Scientist: The target is a bacterial transcriptional regulator of the AsnC family, perhaps just one domain of it. The binder is a 67-residue minibinder. Here are both chains, each numbered from its first residue.

Target: MLSAIVLINVARGQVNETAQRLLEINGVSDVYSVTGEYDLVALVRVAQYDDLSTVVTTHMQKISSIEKTHTLMAFKCFSRADLQQAWDIGIE

Starting binder: SLDRLIRIIEELAARVKDRNHRKLMREGLESIIRYYERGGDPEEIREELESLMRFVRRILREEAANQ

Computed backbone of the complex, before any changes:
Amino acid sequence: MLSAIVLINVARGQVNETAQRLLEINGVSDVYSVTGEYDLVALVRVAQYDDLSTVVTTHMQKISSIEKTHTLMAFKCFSRADLQQAWDIGIE
Amino acid sequence: SLDRLIRIIEELAARVKDRNHRKLMREGLESIIRYYERGGDPEEIREELESLMRFVRRILREEAANQ
């Protein structure tokens, strides 16, 4: 199981439509509209790197409003739910 | 060693012709290397490097078949 964060720039005025199209891609779980250097952040969870390539280099490339992407691999997810479990049974 | 595996992936990815695949490989490897440098879990790093290696080798085989 492989998690990635994809940083995305979109054409002016296309943020909401692009976000909706991104959510239609299998493997994209969440899309955030953000401020700063990028416009959208997509959370991607797939089985293997080939599937990540399908999301980023095939499906996202078909969305013409996307101007730029930058992909970060996500390794550990630290969550409040996981922290509560660790306190109950010890941290591993 | 993880250092050797990283070097092999860098050399193989440099041979990939498709710019989008090469970019994704570079970004993925950069993320793994940064995690490694910060003391990330060696087993997780190895699994991710092996997954990336399989992808790089598959793309190279596909490109060779299309020449």

How does the starting design sit?

Colleague: Its helices 2 and 3 do the work. On helix 2, Leu24 nestles among the target's Tyr49, Leu52, Ser53, Val56, Thr57 and Thr71, while Glu27 and Ser31 hydrogen-bond along the target strand from His70 to Met73. On helix 3, Leu52 and Phe55 lie against the target's Tyr49, Arg58 pairs with Asp50, and Glu44 pairs with Lys76. Bear in mind that every structure and every outcome here is computed; nothing has been measured, so real binding remains unknown.

Scientist: Take L52H first. Leu52 of the binder rests against the target's Tyr49. What does histidine do there?

Colleague: Predicted affinity is far lower, so the starting design remains the working design. The model can't place this mutant reliably, which leaves no new contacts to read. Probably the more polar histidine is a poor replacement for a greasy side chain beside Tyr49's ring.

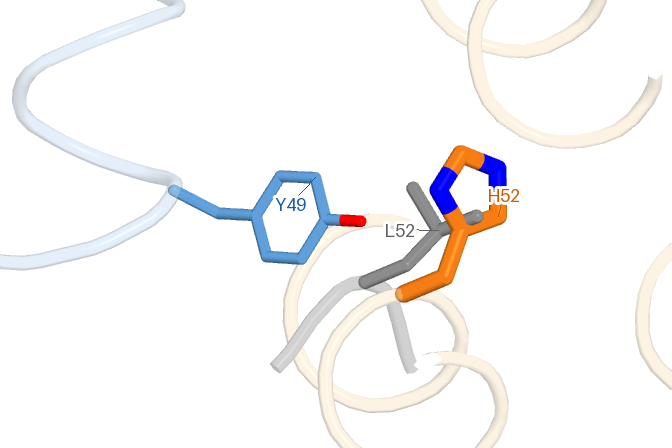
Close-up of L52H near the target's Tyr49, with the old side chain in gray, the new one in orange and target residues in blue. Dashes in these pictures mark polar contacts in a single prediction; a bond that most other predictions lack is treated as absent in the text.

Scientist: And E44W? Glu44 touches the target's Phe75 and forms a salt bridge with Lys76.

Colleague: This mutant is predicted to bind far worse, and the working design stands. Again the docked arrangement is uncertain. Tryptophan is much bulkier and gives up the negative charge facing Lys76; either change could be to blame.

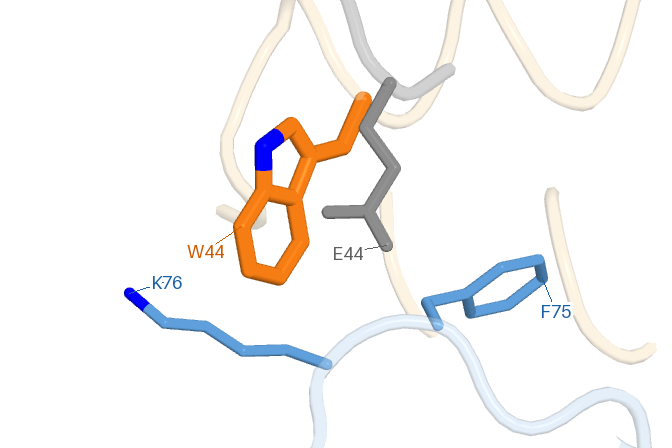
Close-up of E44W near the target's Phe75 and Lys76.

Scientist: Now three substitutions together: E44A, L52R and R58Q. Glu44 has the contacts just described, Leu52 lies on Tyr49, and Arg58 both touches Asp50 and forms a salt bridge with it.

Colleague: Together they are predicted to bind far worse, and nothing is carried forward. No trustworthy interface emerges. The trio removes both salt-bridging side chains and puts a charge where leucine met Tyr49, but the result can't be assigned to any one of them.

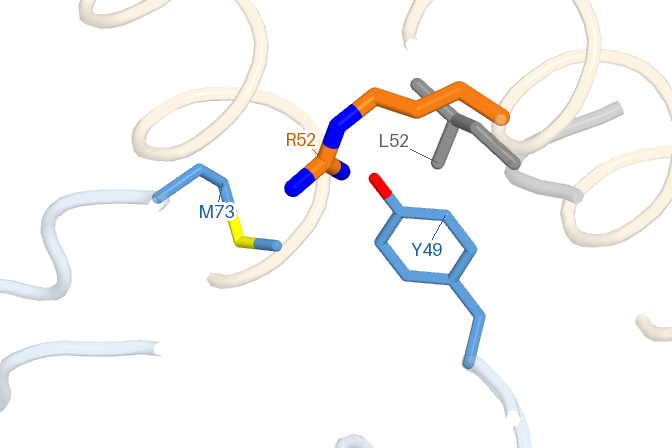
Close-up of L52R near the target's Tyr49 and Met73.

Scientist: What about N20Y, K23Q and Y35A, all on helix 2? Asn20 touches the target's Thr57, Lys23 hydrogen-bonds to the backbone of Thr69, and Tyr35 lies against Phe75.

Colleague: Predicted affinity is far lower for the combination, so the working design is unchanged. The model settles on no dependable placement. One plausible factor is the loss of tyrosine's bulk beside Phe75, though the three changes aren't separated here.

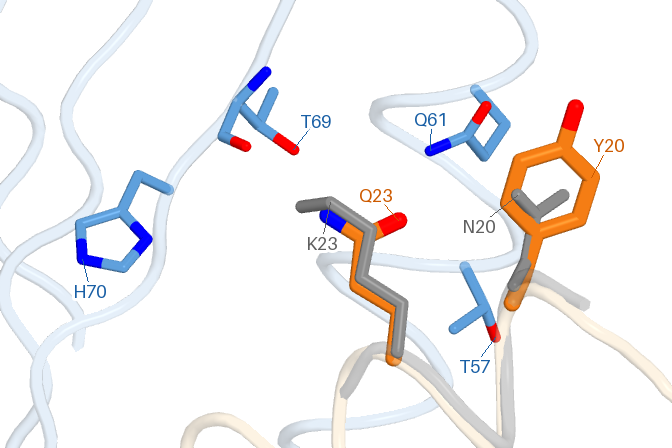
Close-up of N20Y and K23Q near the target's Thr57, Gln61, Thr69 and His70.

Scientist: Consider S51G. Ser51's side chain hydrogen-bonds to the backbone of the target's Tyr49.

Colleague: Predicted binding is about the same, and the working design keeps its serine. Gly51 makes only a faint contact with Tyr49, so the hydrogen bond is lost at no visible cost. It probably contributes little.

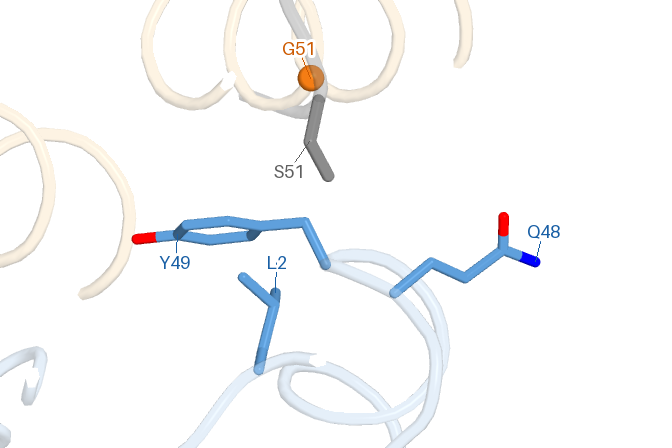
Close-up of S51G near the target's Leu2, Tyr49 and residue 48.

Scientist: Then E48L. Glu48 lies against the target's Phe75, so does a greasy side chain suit it?

Colleague: No: the mutant is predicted to bind far worse, and Glu48 stays. The pose is too uncertain to show what Leu48 touches. The likely trouble is swapping a polar side chain for one that can't hydrogen-bond.

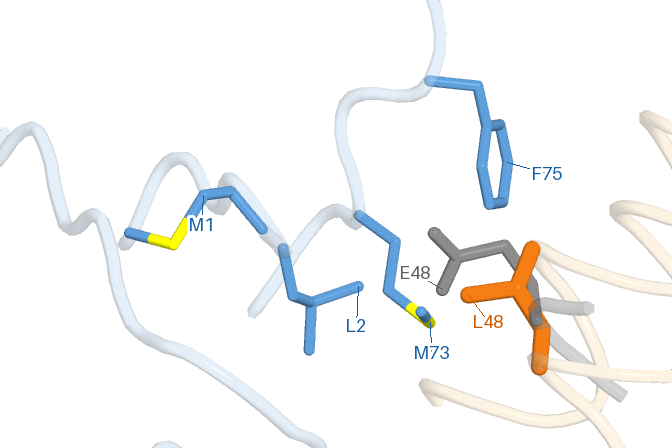
Close-up of E48L near the target's Met1, Leu2, Met73 and Phe75.

Scientist: Another triple: S31D, Y35F and F55E. Ser31 touches Met73 and hydrogen-bonds to its backbone, Tyr35 lies on Phe75, and Phe55 is set among Tyr49, Asp50 and Ser53.

Colleague: As a set, these substitutions give far lower predicted affinity, and the working design doesn't change. There is no reliable arrangement to interpret. F55E does bring a negative charge up to the target's Asp50, which should repel it, but the set doesn't prove that this is the cause.

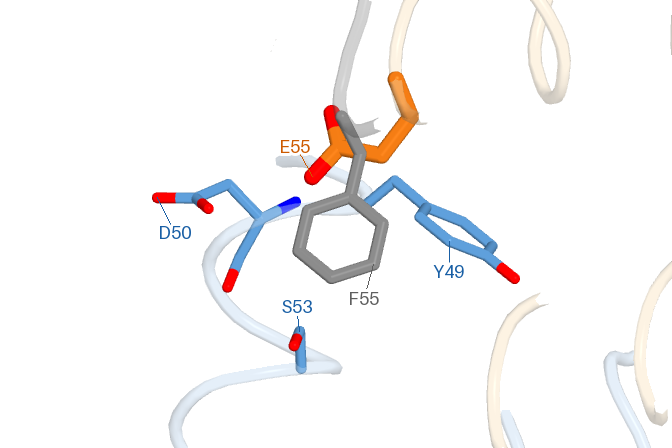
Close-up of F55E near the target's Tyr49, Asp50 and Ser53.

Scientist: Back to position 48, with E48Q. The glutamate touches Phe75.

Colleague: This mutant is predicted to bind better, and it becomes the working design. Gln48 still touches Phe75, adds Leu2, and hydrogen-bonds to the backbone of Ala74. Glutamine probably helps by dropping the charge while staying polar. The salt bridge between Glu44 and Lys76 disappears in this model, so it doesn't seem indispensable.

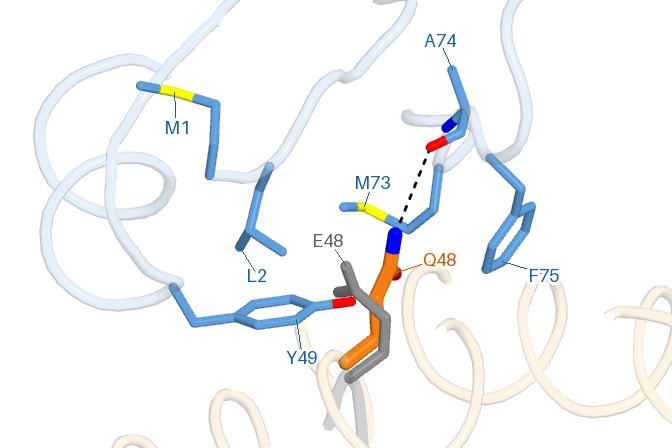
Close-up of E48Q near the target's Met1, Leu2, Tyr49, Met73, Ala74 and Phe75.

Scientist: On that background, G28V. Gly28 only grazes the target's Tyr49 and Met73.

Colleague: Predicted affinity is higher again, and valine joins the working design. Val28 now rests firmly against both residues, presumably because it supplies the hydrophobic bulk glycine lacks. Around it, His21 gains a hydrogen bond to Ser53 and Gln48 gains one to Tyr49, while Gln48 leaves Leu2 and Glu44 loses its contacts with Phe75 and the backbone of Lys76.

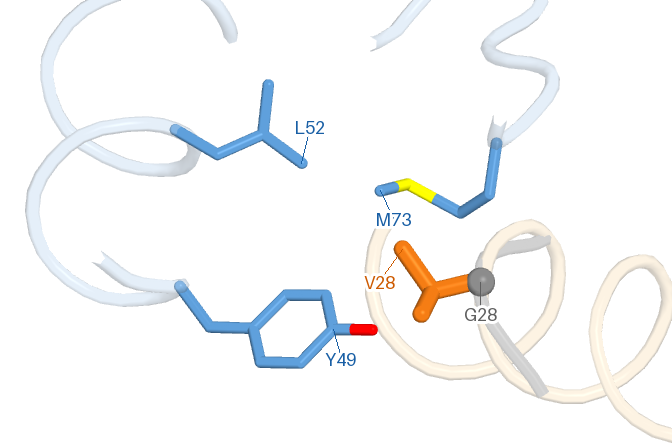
Close-up of G28V near the target's Tyr49, Leu52 and Met73.

Scientist: Next, E27S. Glu27 touches and hydrogen-bonds to the target's His70, and also hydrogen-bonds to the backbone of Thr71.

Colleague: It is predicted to bind far worse, so glutamate is retained. Ser27 touches Thr71 but has lost His70 and both hydrogen bonds. The simplest inference is that serine lacks the acid group that engages His70.

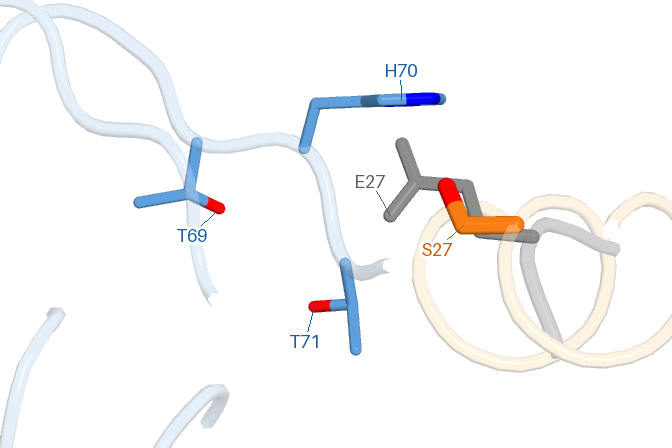
Close-up of E27S near the target's Thr69, His70 and Thr71.

Scientist: And E27D, which keeps the acid on a shorter side chain?

Colleague: Predicted binding barely moves, and the working design keeps Glu27. Asp27 preserves the hydrogen bonds to His70 and to Thr71's backbone, and touches both residues. Keeping the negative charge is likely what makes the swap tolerable.

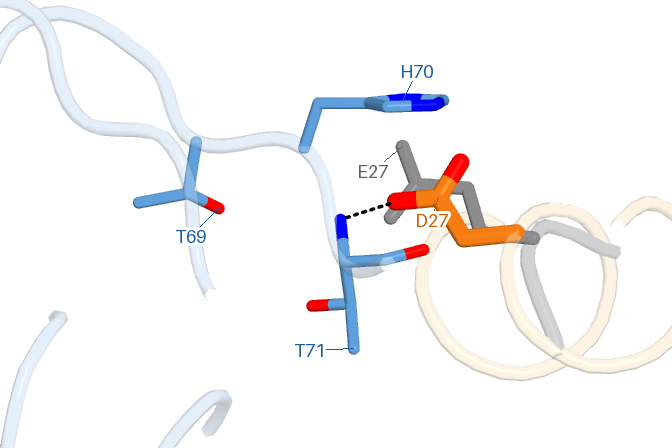
Close-up of E27D near the target's Thr69, His70 and Thr71.

Scientist: What does S31W do? Ser31 touches Met73 and Phe75 and hydrogen-bonds to Met73's backbone.

Colleague: The mutant is predicted to bind far worse and is not kept. The model loses its confidence in the complex altogether. Tryptophan is probably too large for a spot that serine fills.

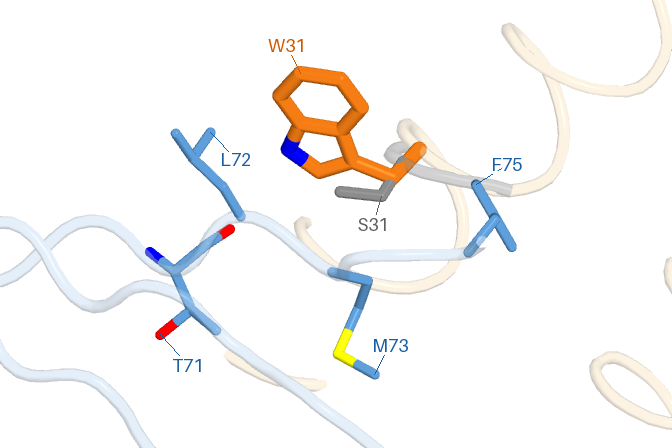
Close-up of S31W near the target's Thr71, Leu72, Met73 and Phe75.

Scientist: Now L24F, E27D and L52F together. Leu24 sits among Leu52, Ser53, Val56, Thr57 and Thr71, Glu27 holds His70 and Thr71, and the binder's Leu52 lies on Tyr49.

Colleague: The combination is predicted to bind better, and all three substitutions enter the working design. Phe24 keeps its neighbors except Thr71, Asp27 keeps its hydrogen bonds, and Phe52 still covers Tyr49. Since E27D alone made no real difference, the gain probably involves one or both phenylalanines, perhaps through their larger hydrophobic surface.

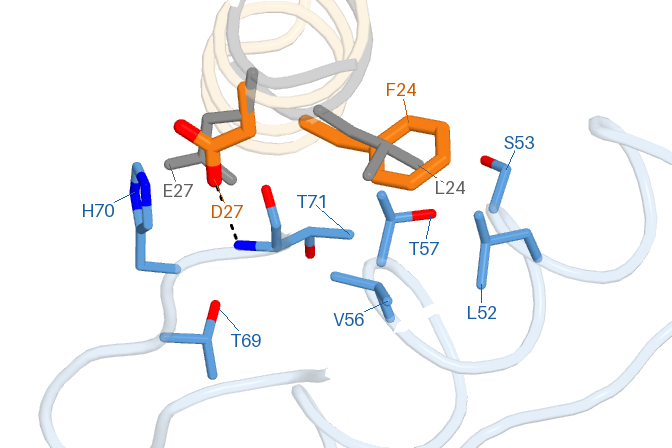
Close-up of L24F and E27D near the target's Leu52, Ser53, Val56, Thr57, Thr69, His70 and Thr71.

Scientist: From there, D27G, Q48N and R58K. Asp27 holds His70 and Thr71, Gln48 hydrogen-bonds to Tyr49, and Arg58 pairs with Asp50.

Colleague: Predicted affinity is far lower, and none of the three is kept. Asn48 still hydrogen-bonds to Tyr49, and Lys58 still pairs with Asp50. Gly27, however, has only a faint touch on Thr71, and Lys23 loses its hydrogen bond to Thr69's backbone. Suspicion falls on the missing acid at 27, though the trio doesn't isolate it.

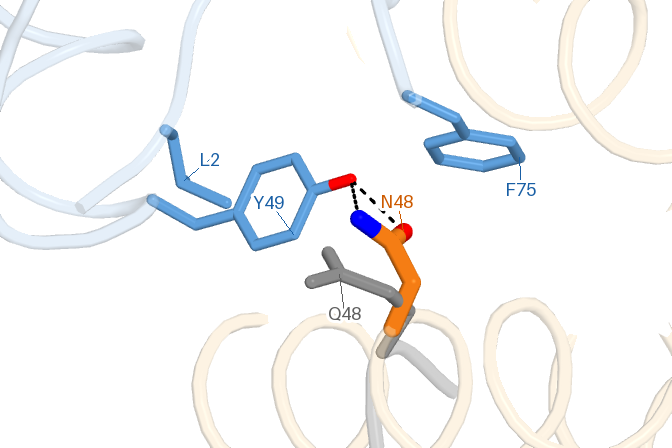
Close-up of Q48N near the target's Leu2, Tyr49 and Phe75.

Scientist: How about Y35M? Tyr35 lies against Phe75.

Colleague: There is no meaningful change in predicted affinity, and the tyrosine stays in the working design. Met35 covers Phe75 as well, which suggests that a sizeable hydrophobic side chain is enough here, aromatic or not.

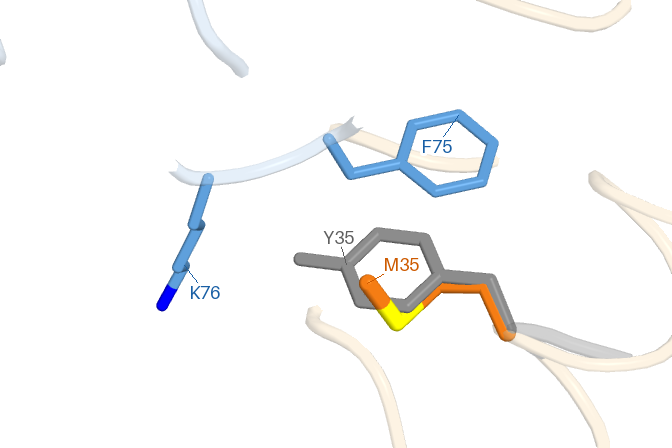
Close-up of Y35M near the target's Phe75 and Lys76.

Scientist: Then F52G, which strips the side chain facing Tyr49.

Colleague: It is predicted to bind far worse, so Phe52 remains. Gly52 hardly meets Tyr49, and Arg58 loses some of its contact with Asp50. The likely cause is the hydrophobic cover removed from Tyr49.

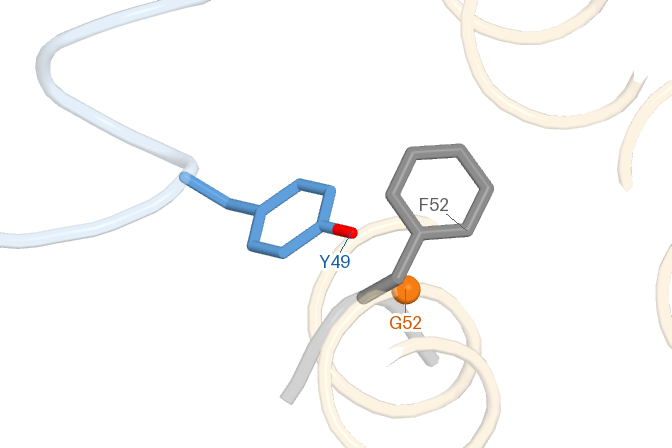
Close-up of F52G near the target's Tyr49.

Scientist: And D27K, reversing the charge beside His70 and Thr71?

Colleague: Predicted affinity drops far below that of the working design, which keeps Asp27. Lys27 has just a marginal contact with His70, and the hydrogen bonds from Lys23 to Thr69 and from Ser31 to Met73 vanish too. A positive side chain presumably can't stand in for the acid.

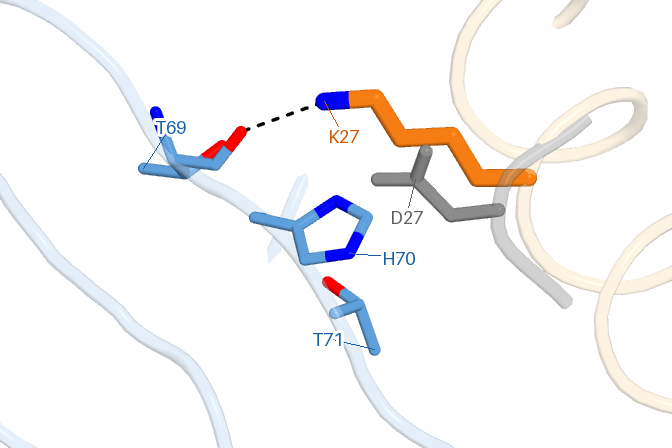
Close-up of D27K near the target's Thr69, His70 and Thr71.

Scientist: What of K23N? Lys23 hydrogen-bonds to the backbone of Thr69.

Colleague: The mutant is predicted to bind about equally well, and the lysine is left in place. Asn23 has no lasting contact with the target, probably because it is shorter. That hydrogen bond seems to matter little.

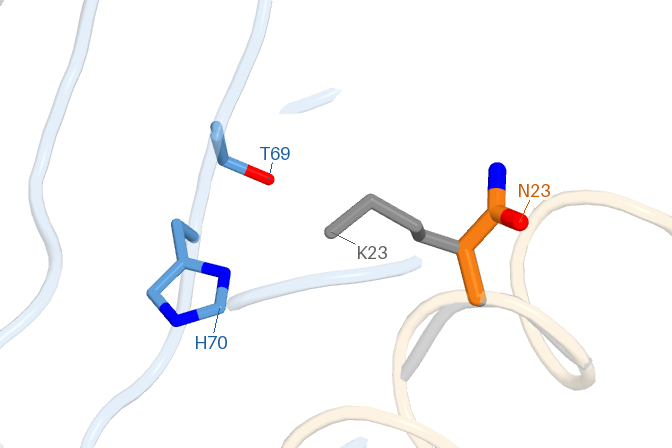
Close-up of K23N near the target's Thr69 and His70.

Scientist: Finally, F24L, restoring leucine among Leu52, Ser53, Val56 and Thr57.

Colleague: Predicted affinity is essentially level, and Phe24 stays. Leu24 keeps those four contacts and regains Thr71, while His21 recovers its hydrogen bond to Ser53. Either hydrophobic side chain appears to fill this site.

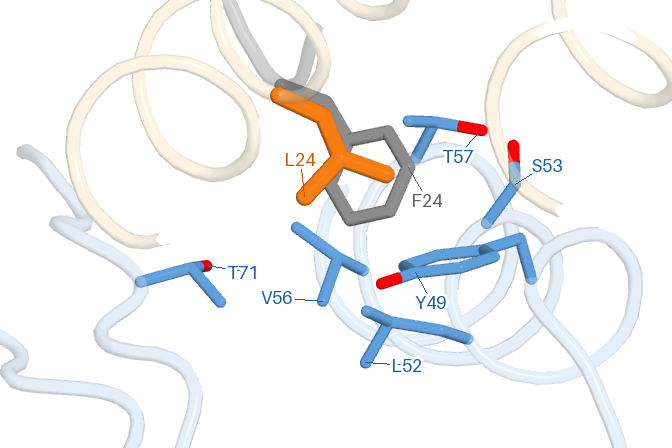
Close-up of F24L near the target's Tyr49, Leu52, Ser53, Val56, Thr57 and Thr71.

Scientist: So which design comes out on top?

Colleague: The one carrying L24F, E27D, G28V, E48Q and L52F. It is predicted to bind far better than the starting design, with a confidently modelled interface.

Best design: SLDRLIRIIEELAARVKDRNHRKFMRDVLESIIRYYERGGDPEEIREQLESFMRFVRRILREEAANQ

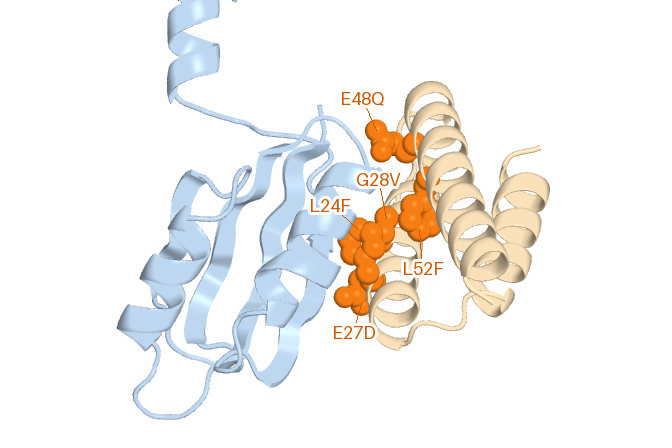
The whole final complex, with the target in pale blue, the binder in pale orange and the side chains that differ from the start as orange spheres.

Scientist: What does this target want from a binder, then?

Colleague: The predictions favor hydrophobic cover over the target's Tyr49. Position 52 needs a large greasy side chain: leucine serves and phenylalanine is in the best design, while histidine and glycine fare far worse. Valine at 28 adds to that cover, and 24 accepts leucine or phenylalanine.

Position 27 wants an acid facing His70 and Thr71. Glutamate and aspartate are interchangeable, whereas serine and lysine cost a great deal, and glycine did badly in company.

Position 48 favors a polar, uncharged glutamine over glutamate, and leucine should be avoided. At 31, a small serine suits the edge by Met73, and tryptophan doesn't. Tyrosine or methionine at 35 can cover Phe75.

Other positions are less settled. Tryptophan at 44 is disfavored, but how much its salt bridge with Lys76 matters is unclear. Phe55 and Arg58, around Asp50, were changed only alongside other residues, so keeping them is prudent rather than proven. The side-chain hydrogen bonds from Ser51 and Lys23 look expendable, which makes those positions freer to vary.